# Side-chain replacements in a nanobody directed at SMI1

The site considered here, on the cell wall assembly regulator SMI1 from Bradyrhizobium, poses a problem of mixed chemistry. Much of it consists of loops, where nonpolar side chains lie among charged ones and backbone groups offer hydrogen bonds. A binder must cover the nonpolar surface without stranding the polar groups beside it.

Target sequence: MVVFERTKSPLSELDIKRVENRLGIRLPHDLREHYLRHNGGIPHPQFFPKDGDAYEVRKFLPMNIEGRIGMTFEDAYVSMVDQTPEDPEGYIPFANDPSGDMFLYSVRPESFGNIMFISHEDYKDPDRYIVFLAPTLEQFINSLTELPEGL

Starting nanobody (VHH) sequence: QVQLVESGGGLAKPGGSLRLSCVATGTINVILAMGWYRQAPGKDRELVAEIYSGGGINYADSVKGRFTISRDDAKNAVYLQMSDLKSEDTAVYYCNIGDLPSPRYLAQWPDYWGQGTRVTVSS

Here is the predicted structure of the unmutated complex.
């Protein structure tokens, strides 16, 4: 069971619709349902194991936050779109790691629903540099573990 | 306009099988997600299974190992093979299909819902 700590103010359906309208996007159904239950927060356990390594989730990005006390969902999305010259709307950042690199929800048709990872320095060509993690958000969250021994 | 035609519901005995089908017709660009939801009398609608164009599949815990979802993009169809049916599976099953109405990946996510097909599992 993954528990989210330090979540931000709960979101209503209207709050999410306002974020969608401001960004010009529509959240996939499972991502929207997740944010209705958890506005941001730190997952426990927090590591995604892959290929003998582990990707640390520092936090899910909160929406609709006053006072800019860290990276928000909206800021991350705008930043990625601004830095991606070709077809910039194919991925939605929803969580980061301690280095500021991003976990992405793919909305491209060929990979719709897949969870990916990218360094924020590679936004110029995301399709070349993304790393596939999980086939759905639910499977991504349910695969989170404690830090494996020896890492 | 998009229309969903559901079929395959009906009466089954416990341990039996049914196969639900949902075919979308009309002006469809790219289907991003297809799924089945159900609503038993007096209960909220719940997800049963969902399959994404990226290949990911979600199942409700109550149906894992018993139900299999699949899609046929050439026919704009989604199927739910239901095996080892239980009385708790009795519900109206609704098809849901999300379509991408433009070349922009994020622009629109219109939901289309079928009218439902009844599944009854009883002795």
């Amino acid at each position: 069971m993954v528990v989210f700590e330090r979540t931000k103010s709960p979101l209503s359906e209207l709050d999410i619709k306002r974020v969608e309208n401001r960004l010009g996007i529509r959240l996939p159904h499972d991502l929207r349902e997740h944010y209705l239950r958890h506005n941001g927060g730190i997952p426990h356990p927090q590591f995604f194991p892959k290929d003998g390594d582990a990707y640390e989730v520092r936090k899910f990005l909160p929406m609709n936050i006053e006072g800019r006390i860290g990276m928000t969902f909206e800021d991350a999305y705008v930043s990625m779109v601004d830095q991606t010259p070709e077809d910039p709307e194919g991925y939605i950042p929803f969580a980061n790691d301690p280095s500021g690199d991003m976990f992405l929800y793919s909305v491209r048709p060929e990979s719709f629903g897949n969870i990916m990872f990218i360094s924020h320095e590679d936004y110029k060509d995301p399709d070349r540099y993304i790393v596939f993690l999980a086939p759905t958000l639910e499977q991504f969250i349910n695969s989170l573990t404690e830090l494996p021994e020896g890492l | 306009q998009v229309q969903l035609v559901e079929s395959g519901g009906g009466l089954a005995k416990p341990g039996g099988s049914l196969r639900l089908s949902c075919v979308a017709t009309g002006t469809i660009n790219v289907i991003l997600a297809m799924g089945w939801y159900r609503q038993a009398p007096g209960k909220d609608r719940e997800l049963v299974a969902e399959i994404y164009s990226g290949g990911g599949i979600n199942y409700a815990d109550s149906v894992k190992g018993r139900f299999t979802i699949s899609r046929d993009d050439a026919k704009n169809a989604v199927y739910l093979q239901m095996s080892d049916l239980k009385s708790e599976d009795t519900a109206v099953y609704y098809c849901n299909i999300g379509d991408l109405p433009s070349p922009r990946y994020l622009a629109q996510w219109p939901d289309y819902w079928g009218q439902g097909t009844r599944v009854t599992v009883s002795s």

All structures and effects on binding are computed, and none has been measured by experiment. Residues are numbered sequentially along each chain, not by an antibody scheme. Each variant is made from, and compared with, the best design so far, called the working design. Replacements are always in the binder.

## 1. p.Gly54Tyr + p.Gly56Ser

In CDR2, Gly54 forms a main-chain hydrogen bond with the backbone of target Phe112, while Gly56 grazes target Pro135 and Thr136. The doubly replaced form is predicted to grip the target far less tightly and is discarded. No reliable binding pose emerges. Glycine permits close approach and unusual backbone angles, either of which this loop may need.

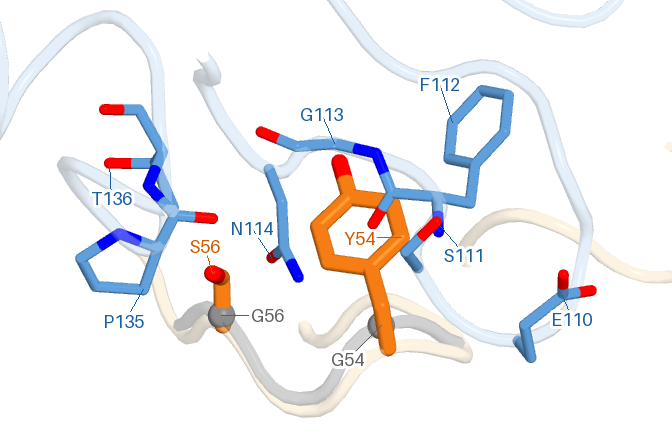
p.Gly54Tyr + p.Gly56Ser overlaid on the earlier pose near target Phe112, Pro135 and Thr136, with old side chains gray, new ones orange and target residues blue. Here and below, any dashes link polar atoms that lie close in one sampled model; some don't hold up in repeat predictions, and the text doesn't count them.

## 2. p.Val30Arg + p.Leu106Pro

Val30 in CDR1 rests against target Pro109, and Leu106 in CDR3 lightly brushes target Arg26 and Glu89. Carrying both replacements, the binder forms a much weaker predicted interaction, so neither is kept. Its placement is uncertain. A long, charged arginine may suit the small nonpolar contact poorly, though the proline could also contribute.

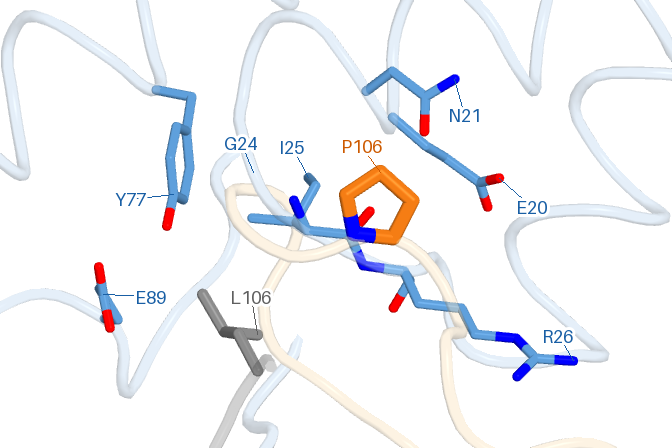
p.Leu106Pro overlaid on the earlier pose near target Arg26 and Glu89.

## 3. p.Tyr52Ile + p.Tyr105Leu

Tyr52 in CDR2 hydrogen-bonds to target Asp30 and lies against target Phe112, Gly113 and Thr136. Binder Tyr105 in CDR3 covers target Gly90, Val107, Arg108 and Pro109. The modelled effect is to weaken binding greatly, and the pair is dropped. No dependable pose is found. Removing two broad aromatic contacts together may cost more than these aliphatic side chains return.

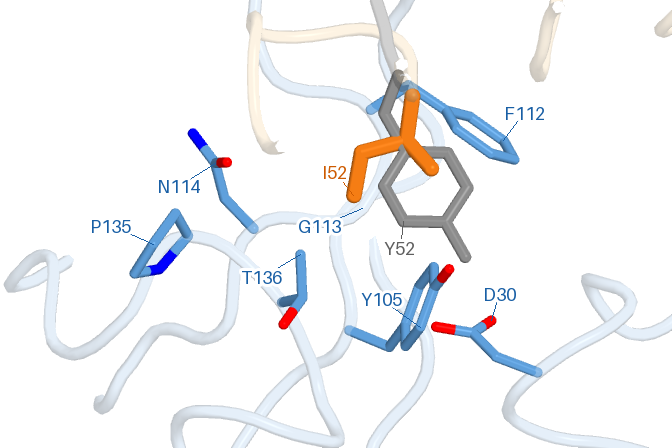
p.Tyr52Ile overlaid on the earlier pose near target Asp30, Phe112 and Thr136.

## 4. p.Tyr52Trp + p.Gly54Asp + p.Tyr59His

Tyr52 and Gly54 both engage target Phe112, whereas Tyr59, also in CDR2, scarcely reaches target Glu138. The predicted outcome is a large loss of binding, and all three are set aside. The complex cannot be modelled with confidence. Tryptophan and aspartate both add bulk where the loop already approaches closely, so crowding is plausible.

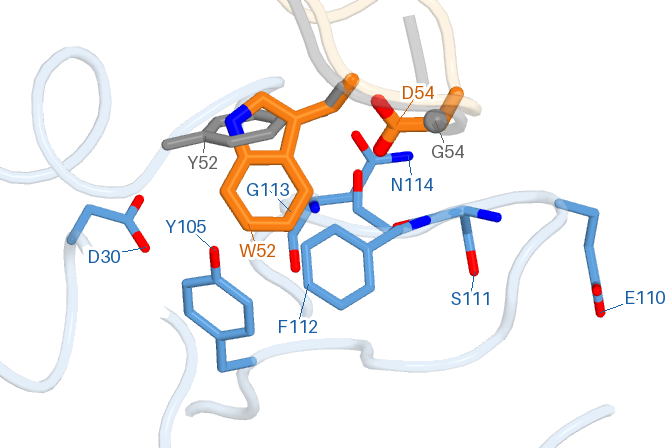
p.Tyr52Trp + p.Gly54Asp overlaid on the earlier pose near target Asp30 and Phe112.

## 5. p.Ser53Met + p.Ile57Leu

In CDR2, Ser53 hydrogen-bonds to the backbone of target Pro109, and the backbone of Ile57 bonds to target Gln139. Against the working design, this variant's predicted binding is judged far worse, and it is not retained. No trustworthy pose results. Methionine lacks serine's hydroxyl, which makes it a likelier cause than the conservative leucine.

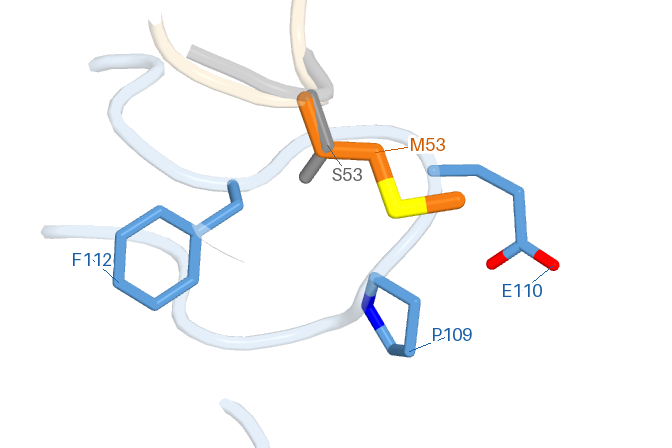
p.Ser53Met near target Pro109, Glu110 and Phe112.

## 6. p.Gly54Tyr + p.Gly56Tyr

Gly54 again starts bonded to the backbone of target Phe112, with Gly56 skimming target Pro135 and Thr136. In this binder, the two tyrosines sharply reduce predicted binding and are abandoned. The pose is unresolved, as in variant 1. Their shared Tyr54 may be responsible, but both variants also lose Gly56.

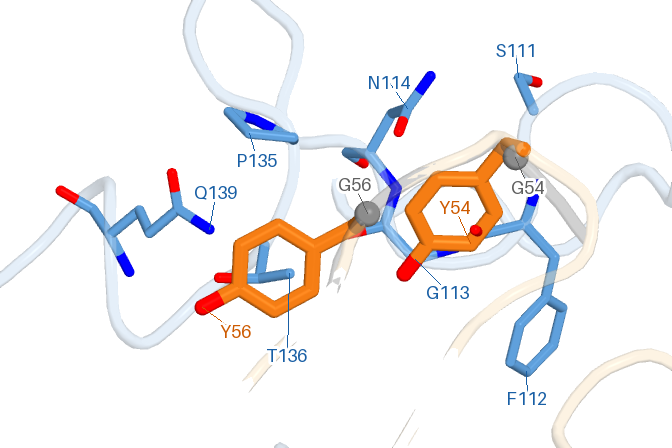
p.Gly54Tyr + p.Gly56Tyr overlaid on the earlier pose near target Phe112, Pro135 and Thr136.

## 7. p.Ser53Pro + p.Asn58Phe + p.Leu100His

Ser53 bonds to the backbone of target Pro109, which Leu100 in CDR3 only just reaches. Asn58 in CDR2 hydrogen-bonds to target Thr136 and lies against it and target Glu138. This form is expected to hold the target far less tightly and goes no further. It has no well-defined pose, perhaps because neither proline nor phenylalanine can supply the original side-chain hydrogen bonds.

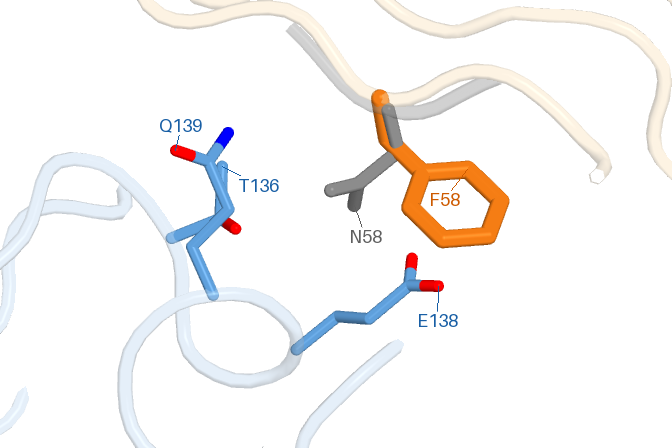
p.Asn58Phe overlaid on the earlier pose near target Thr136, Glu138 and Gln139.

## 8. p.Tyr52Leu + p.Trp109Phe

Tyr52 spans target Asp30, Phe112, Gly113 and Thr136. Trp109 in CDR3 leans on target Arg26 and Phe112, and its backbone bonds to that arginine. With these replacements, the computed interaction is much stronger, and the variant becomes the working design.

Leu52 retains only the contact with target Phe112, and binder Phe109 has no persistent partner. Binder Asn58 switches its hydrogen bond from target Thr136 to Asp30, while binder Ile57 loses its bond to target Gln139. Framework Lys64 gains a salt bridge with target Glu138, although framework Asp61 also approaches that like charge. The smaller side chains may let the binder settle differently, but their contributions cannot be separated.

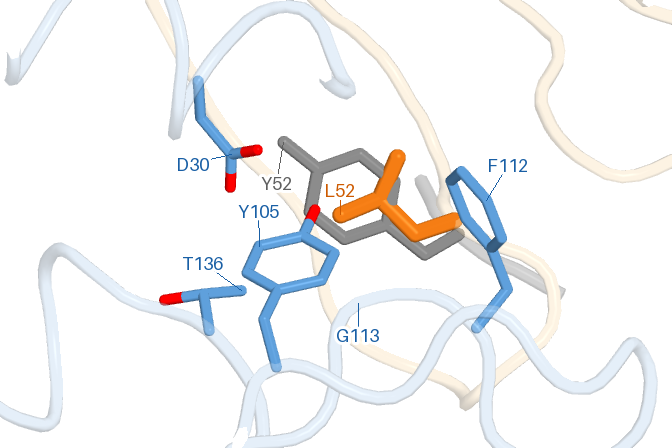
p.Tyr52Leu near target Asp30, Phe112, Gly113 and Thr136.

## 9. p.Gly98Leu + p.Tyr105Asn + p.Leu106Pro

All three positions lie in CDR3. Gly98 has no lasting target contact, while binder Tyr105 now touches target Glu89 and Leu106 touches target Val107. The predicted effect is to strengthen binding, and all three replacements are carried forward.

Leu98 reaches target Phe112, whereas Asn105 and Pro106 make no stable contacts. Added nonpolar cover for the phenylalanine ring is the simplest explanation. Pro106, also present in variant 2, is evidently tolerated in this setting.

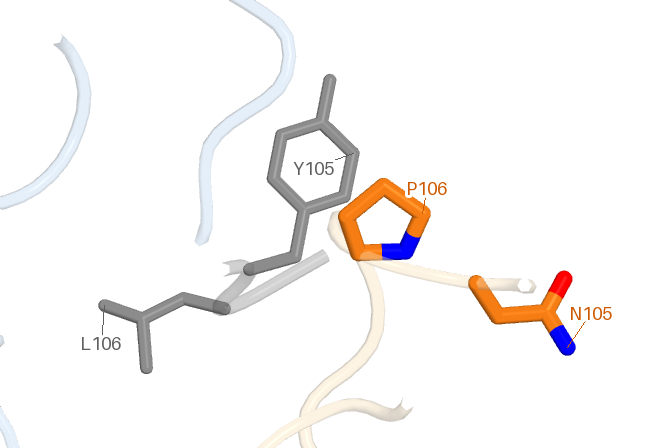
p.Tyr105Asn + p.Leu106Pro, with the previous binder overlaid on the new pose and no target residue close enough to draw.

## 10. p.Leu52Tyr + p.Leu98Gly + p.Leu100Ala

Leu52 and Leu98 both contact target Phe112, and Leu100 now sits against target Pro109. The computed outcome is a large loss of binding, so the three leucines stay.

Tyr52 recovers its original contacts, but Gly98 and Ala100 have no consistent partners. The starting hydrogen bonds from binder Tyr37, Ile57 and Asn58 to target His29, Gln139 and Thr136, respectively, return. Binder Asn58 releases target Asp30, binder Leu47 leaves target His29, and binder Glu50 moves away from the like-charged Asp30. Hydrogen bonds are regained overall, which suggests that they do not compensate for the lost nonpolar packing.

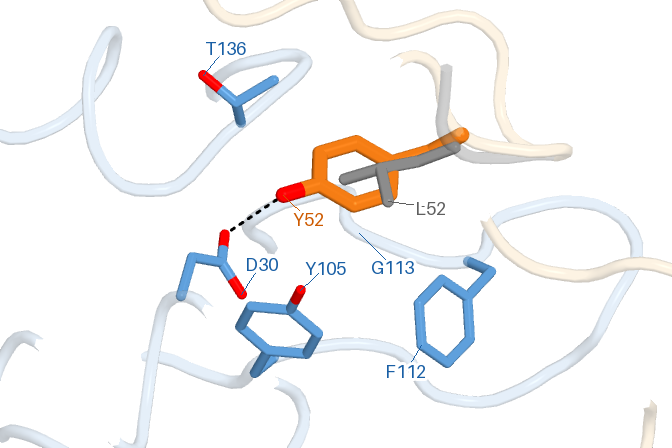
p.Leu52Tyr near target Asp30, Phe112, Gly113 and Thr136.

## 11. p.Gly56Ile + p.Phe109Asp

Gly56 lies just within reach of target Pro135 and Thr136, and binder Phe109 makes glancing contact with target Arg26 and Phe112. Predicted binding is judged far worse than that of the working design, which stands. No credible pose is obtained. Isoleucine may crowd CDR2, or aspartate may sit poorly by the target's aromatic ring despite the nearby arginine.

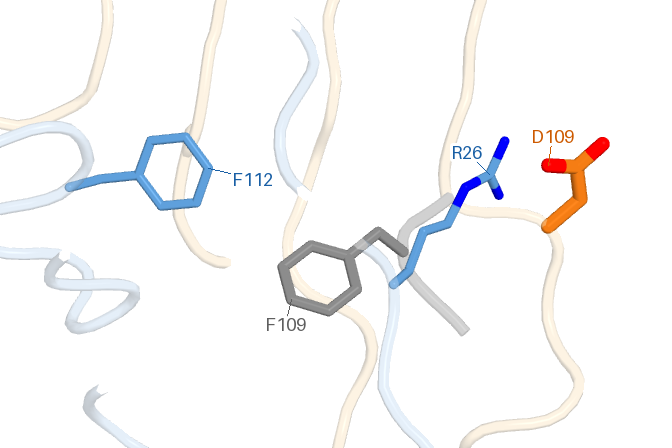
p.Phe109Asp overlaid on the earlier pose near target Arg26 and Phe112.

## 12. p.Leu100Asp + p.Gln108Leu

Leu100 contacts target Pro109, while Gln108, also in CDR3, has no regular partner. Together, these replacements boost predicted binding and enter the working design.

Asp100 keeps only marginal contact with target Pro109, and the backbone of Leu108 bonds to target Arg26. Binder Pro106 gains a main-chain bond with the same arginine and packs against target Glu89, while binder Arg104 bonds to the backbone of target Val107. Since the new bonds all involve backbone atoms, the gain probably reflects a better-placed CDR3. Leucine at position 100 appears dispensable.

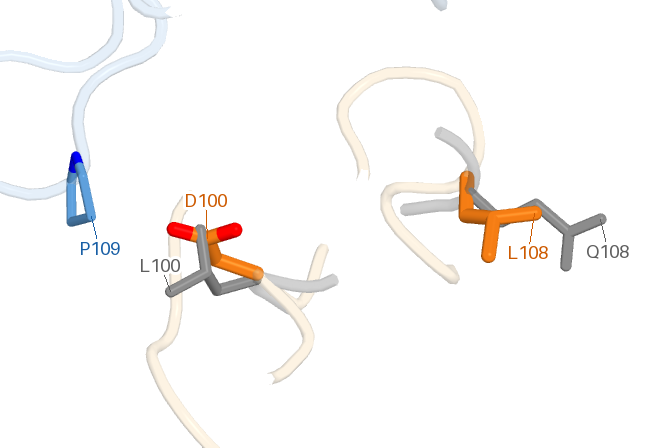
p.Leu100Asp + p.Gln108Leu, with target Pro109 drawn.

## 13. p.Val30Ile + p.Gly56Leu

Val30 adjoins target Pro109, and Gly56 still grazes target Pro135 and Thr136. This form is modelled as gripping far less tightly and is rejected. Its pose is uncertain. Isoleucine adds just one carbon to valine, so suspicion falls mainly on Leu56, in keeping with the earlier losses whenever that glycine is replaced.

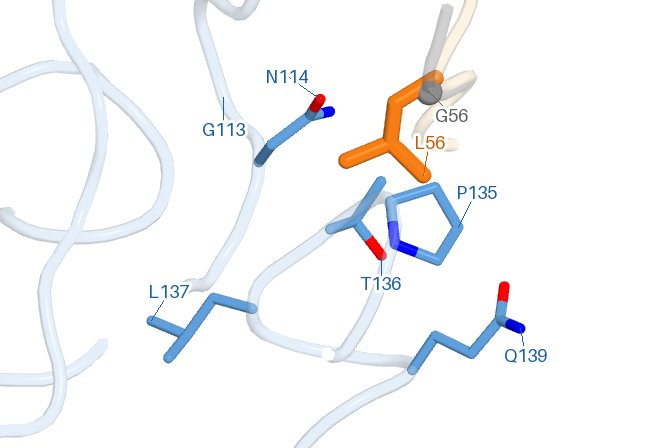
p.Gly56Leu overlaid on the earlier pose near target Pro135, Thr136 and Gln139.

## 14. p.Ser53Tyr + p.Gly54Ser

Ser53 bonds to the backbone of target Pro109, and the Gly54 main chain now bonds to both target Phe112 and Asn114. Carrying this pair, the binder has a far weaker predicted interaction, and the working design is unchanged. No reliable pose is recovered. Tyrosine's hydroxyl probably lies too far out to substitute for serine's, and even a small side chain may disturb position 54.

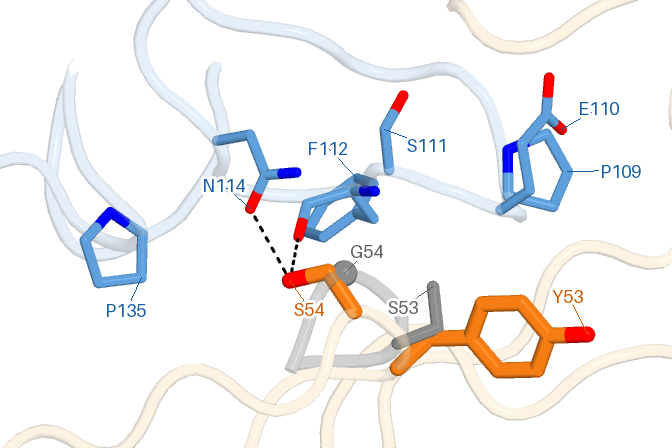
p.Ser53Tyr + p.Gly54Ser near target Pro109, Phe112 and Asn114.

## 15. p.Leu52Phe + p.Ser53Asp

Leu52 lies against target Phe112, beside the bond from Ser53 to target Pro109. The expected effect is to weaken binding severely, and neither replacement is adopted. The binder cannot be placed with confidence. Ionized aspartate cannot donate a hydrogen bond to a backbone carbonyl, and the larger ring at position 52 may add to the cost.

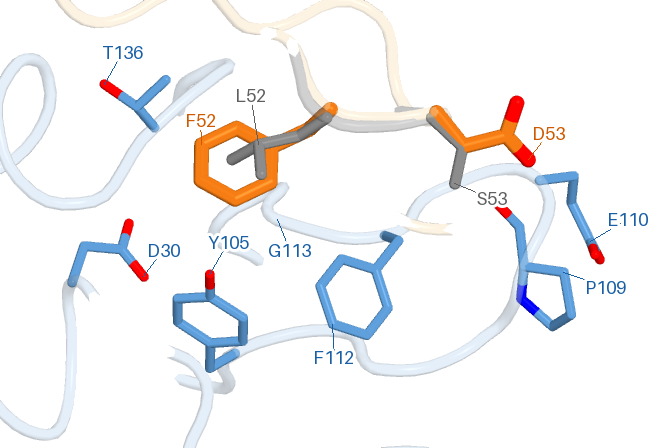
p.Leu52Phe + p.Ser53Asp near target Asp30, Pro109 and Phe112.

## 16. p.Val30Pro + p.Phe109Leu

Val30 touches target Pro109, and binder Phe109 now rests on target Val107. The predicted outcome is a loss of binding, so the working design is retained.

Pro30 preserves the valine's contact. Binder Leu109 instead meets target Arg26, through packing and a backbone hydrogen bond, while the bonds from binder Arg104 to target Val107 and from binder Pro106 to target Arg26 disappear. The phenylalanine may help position CDR3, although an effect of Pro30 cannot be excluded.

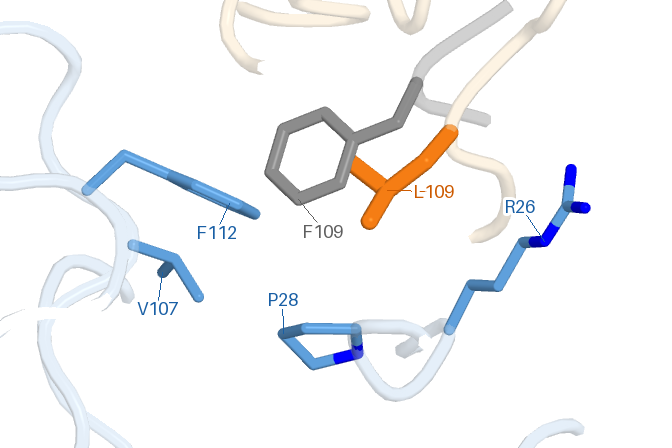
p.Phe109Leu near target Arg26, Val107 and Phe112.

## What the target wants from a binder

The best design is variant 12, with a confidently modelled interface and far stronger predicted binding than the start. It carries p.Tyr52Leu + p.Gly98Leu + p.Leu100Asp + p.Tyr105Asn + p.Leu106Pro + p.Gln108Leu + p.Trp109Phe.

Final sequence: QVQLVESGGGLAKPGGSLRLSCVATGTINVILAMGWYRQAPGKDRELVAEILSGGGINYADSVKGRFTISRDDAKNAVYLQMSDLKSEDTAVYYCNILDDPSPRNPALFPDYWGQGTRVTVSS

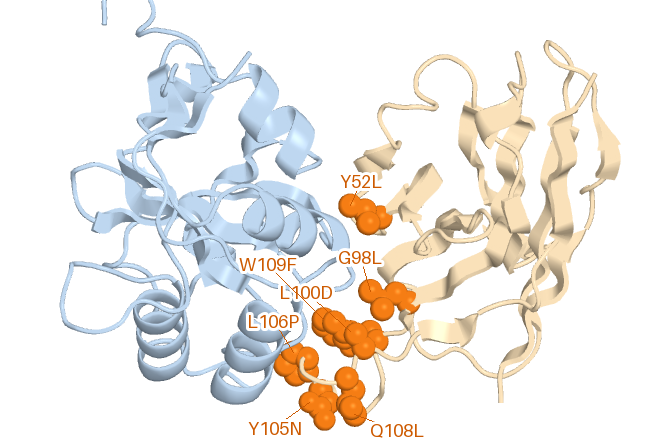
The whole final complex, with the target pale blue, the binder pale orange and side chains that differ from the start as orange spheres.

The predictions favor aliphatic cover for target Phe112 and Pro109, supplied by binder Leu32, Leu52 and Leu98 on the former and Val30 and Leu32 on the latter. In CDR2, they favor a small hydrogen-bond donor at position 53, glycines at 54 and 56, and Asn58 as a partner for target Asp30. In CDR3, they favor Phe109 and Arg104 against target Val107, with the backbone of Pro106 and Leu108 presented to target Arg26. Salt bridges from binder Asp111 to target Arg26 and from binder Lys64 to target Glu138 complete the modelled interface.

The predictions argue most consistently against replacing Ser53, Gly54 or Gly56, and more tentatively against an aromatic residue at position 52 or the loss of the ring at binder position 109. Because every variant combines replacements, these preferences for individual positions remain inferences.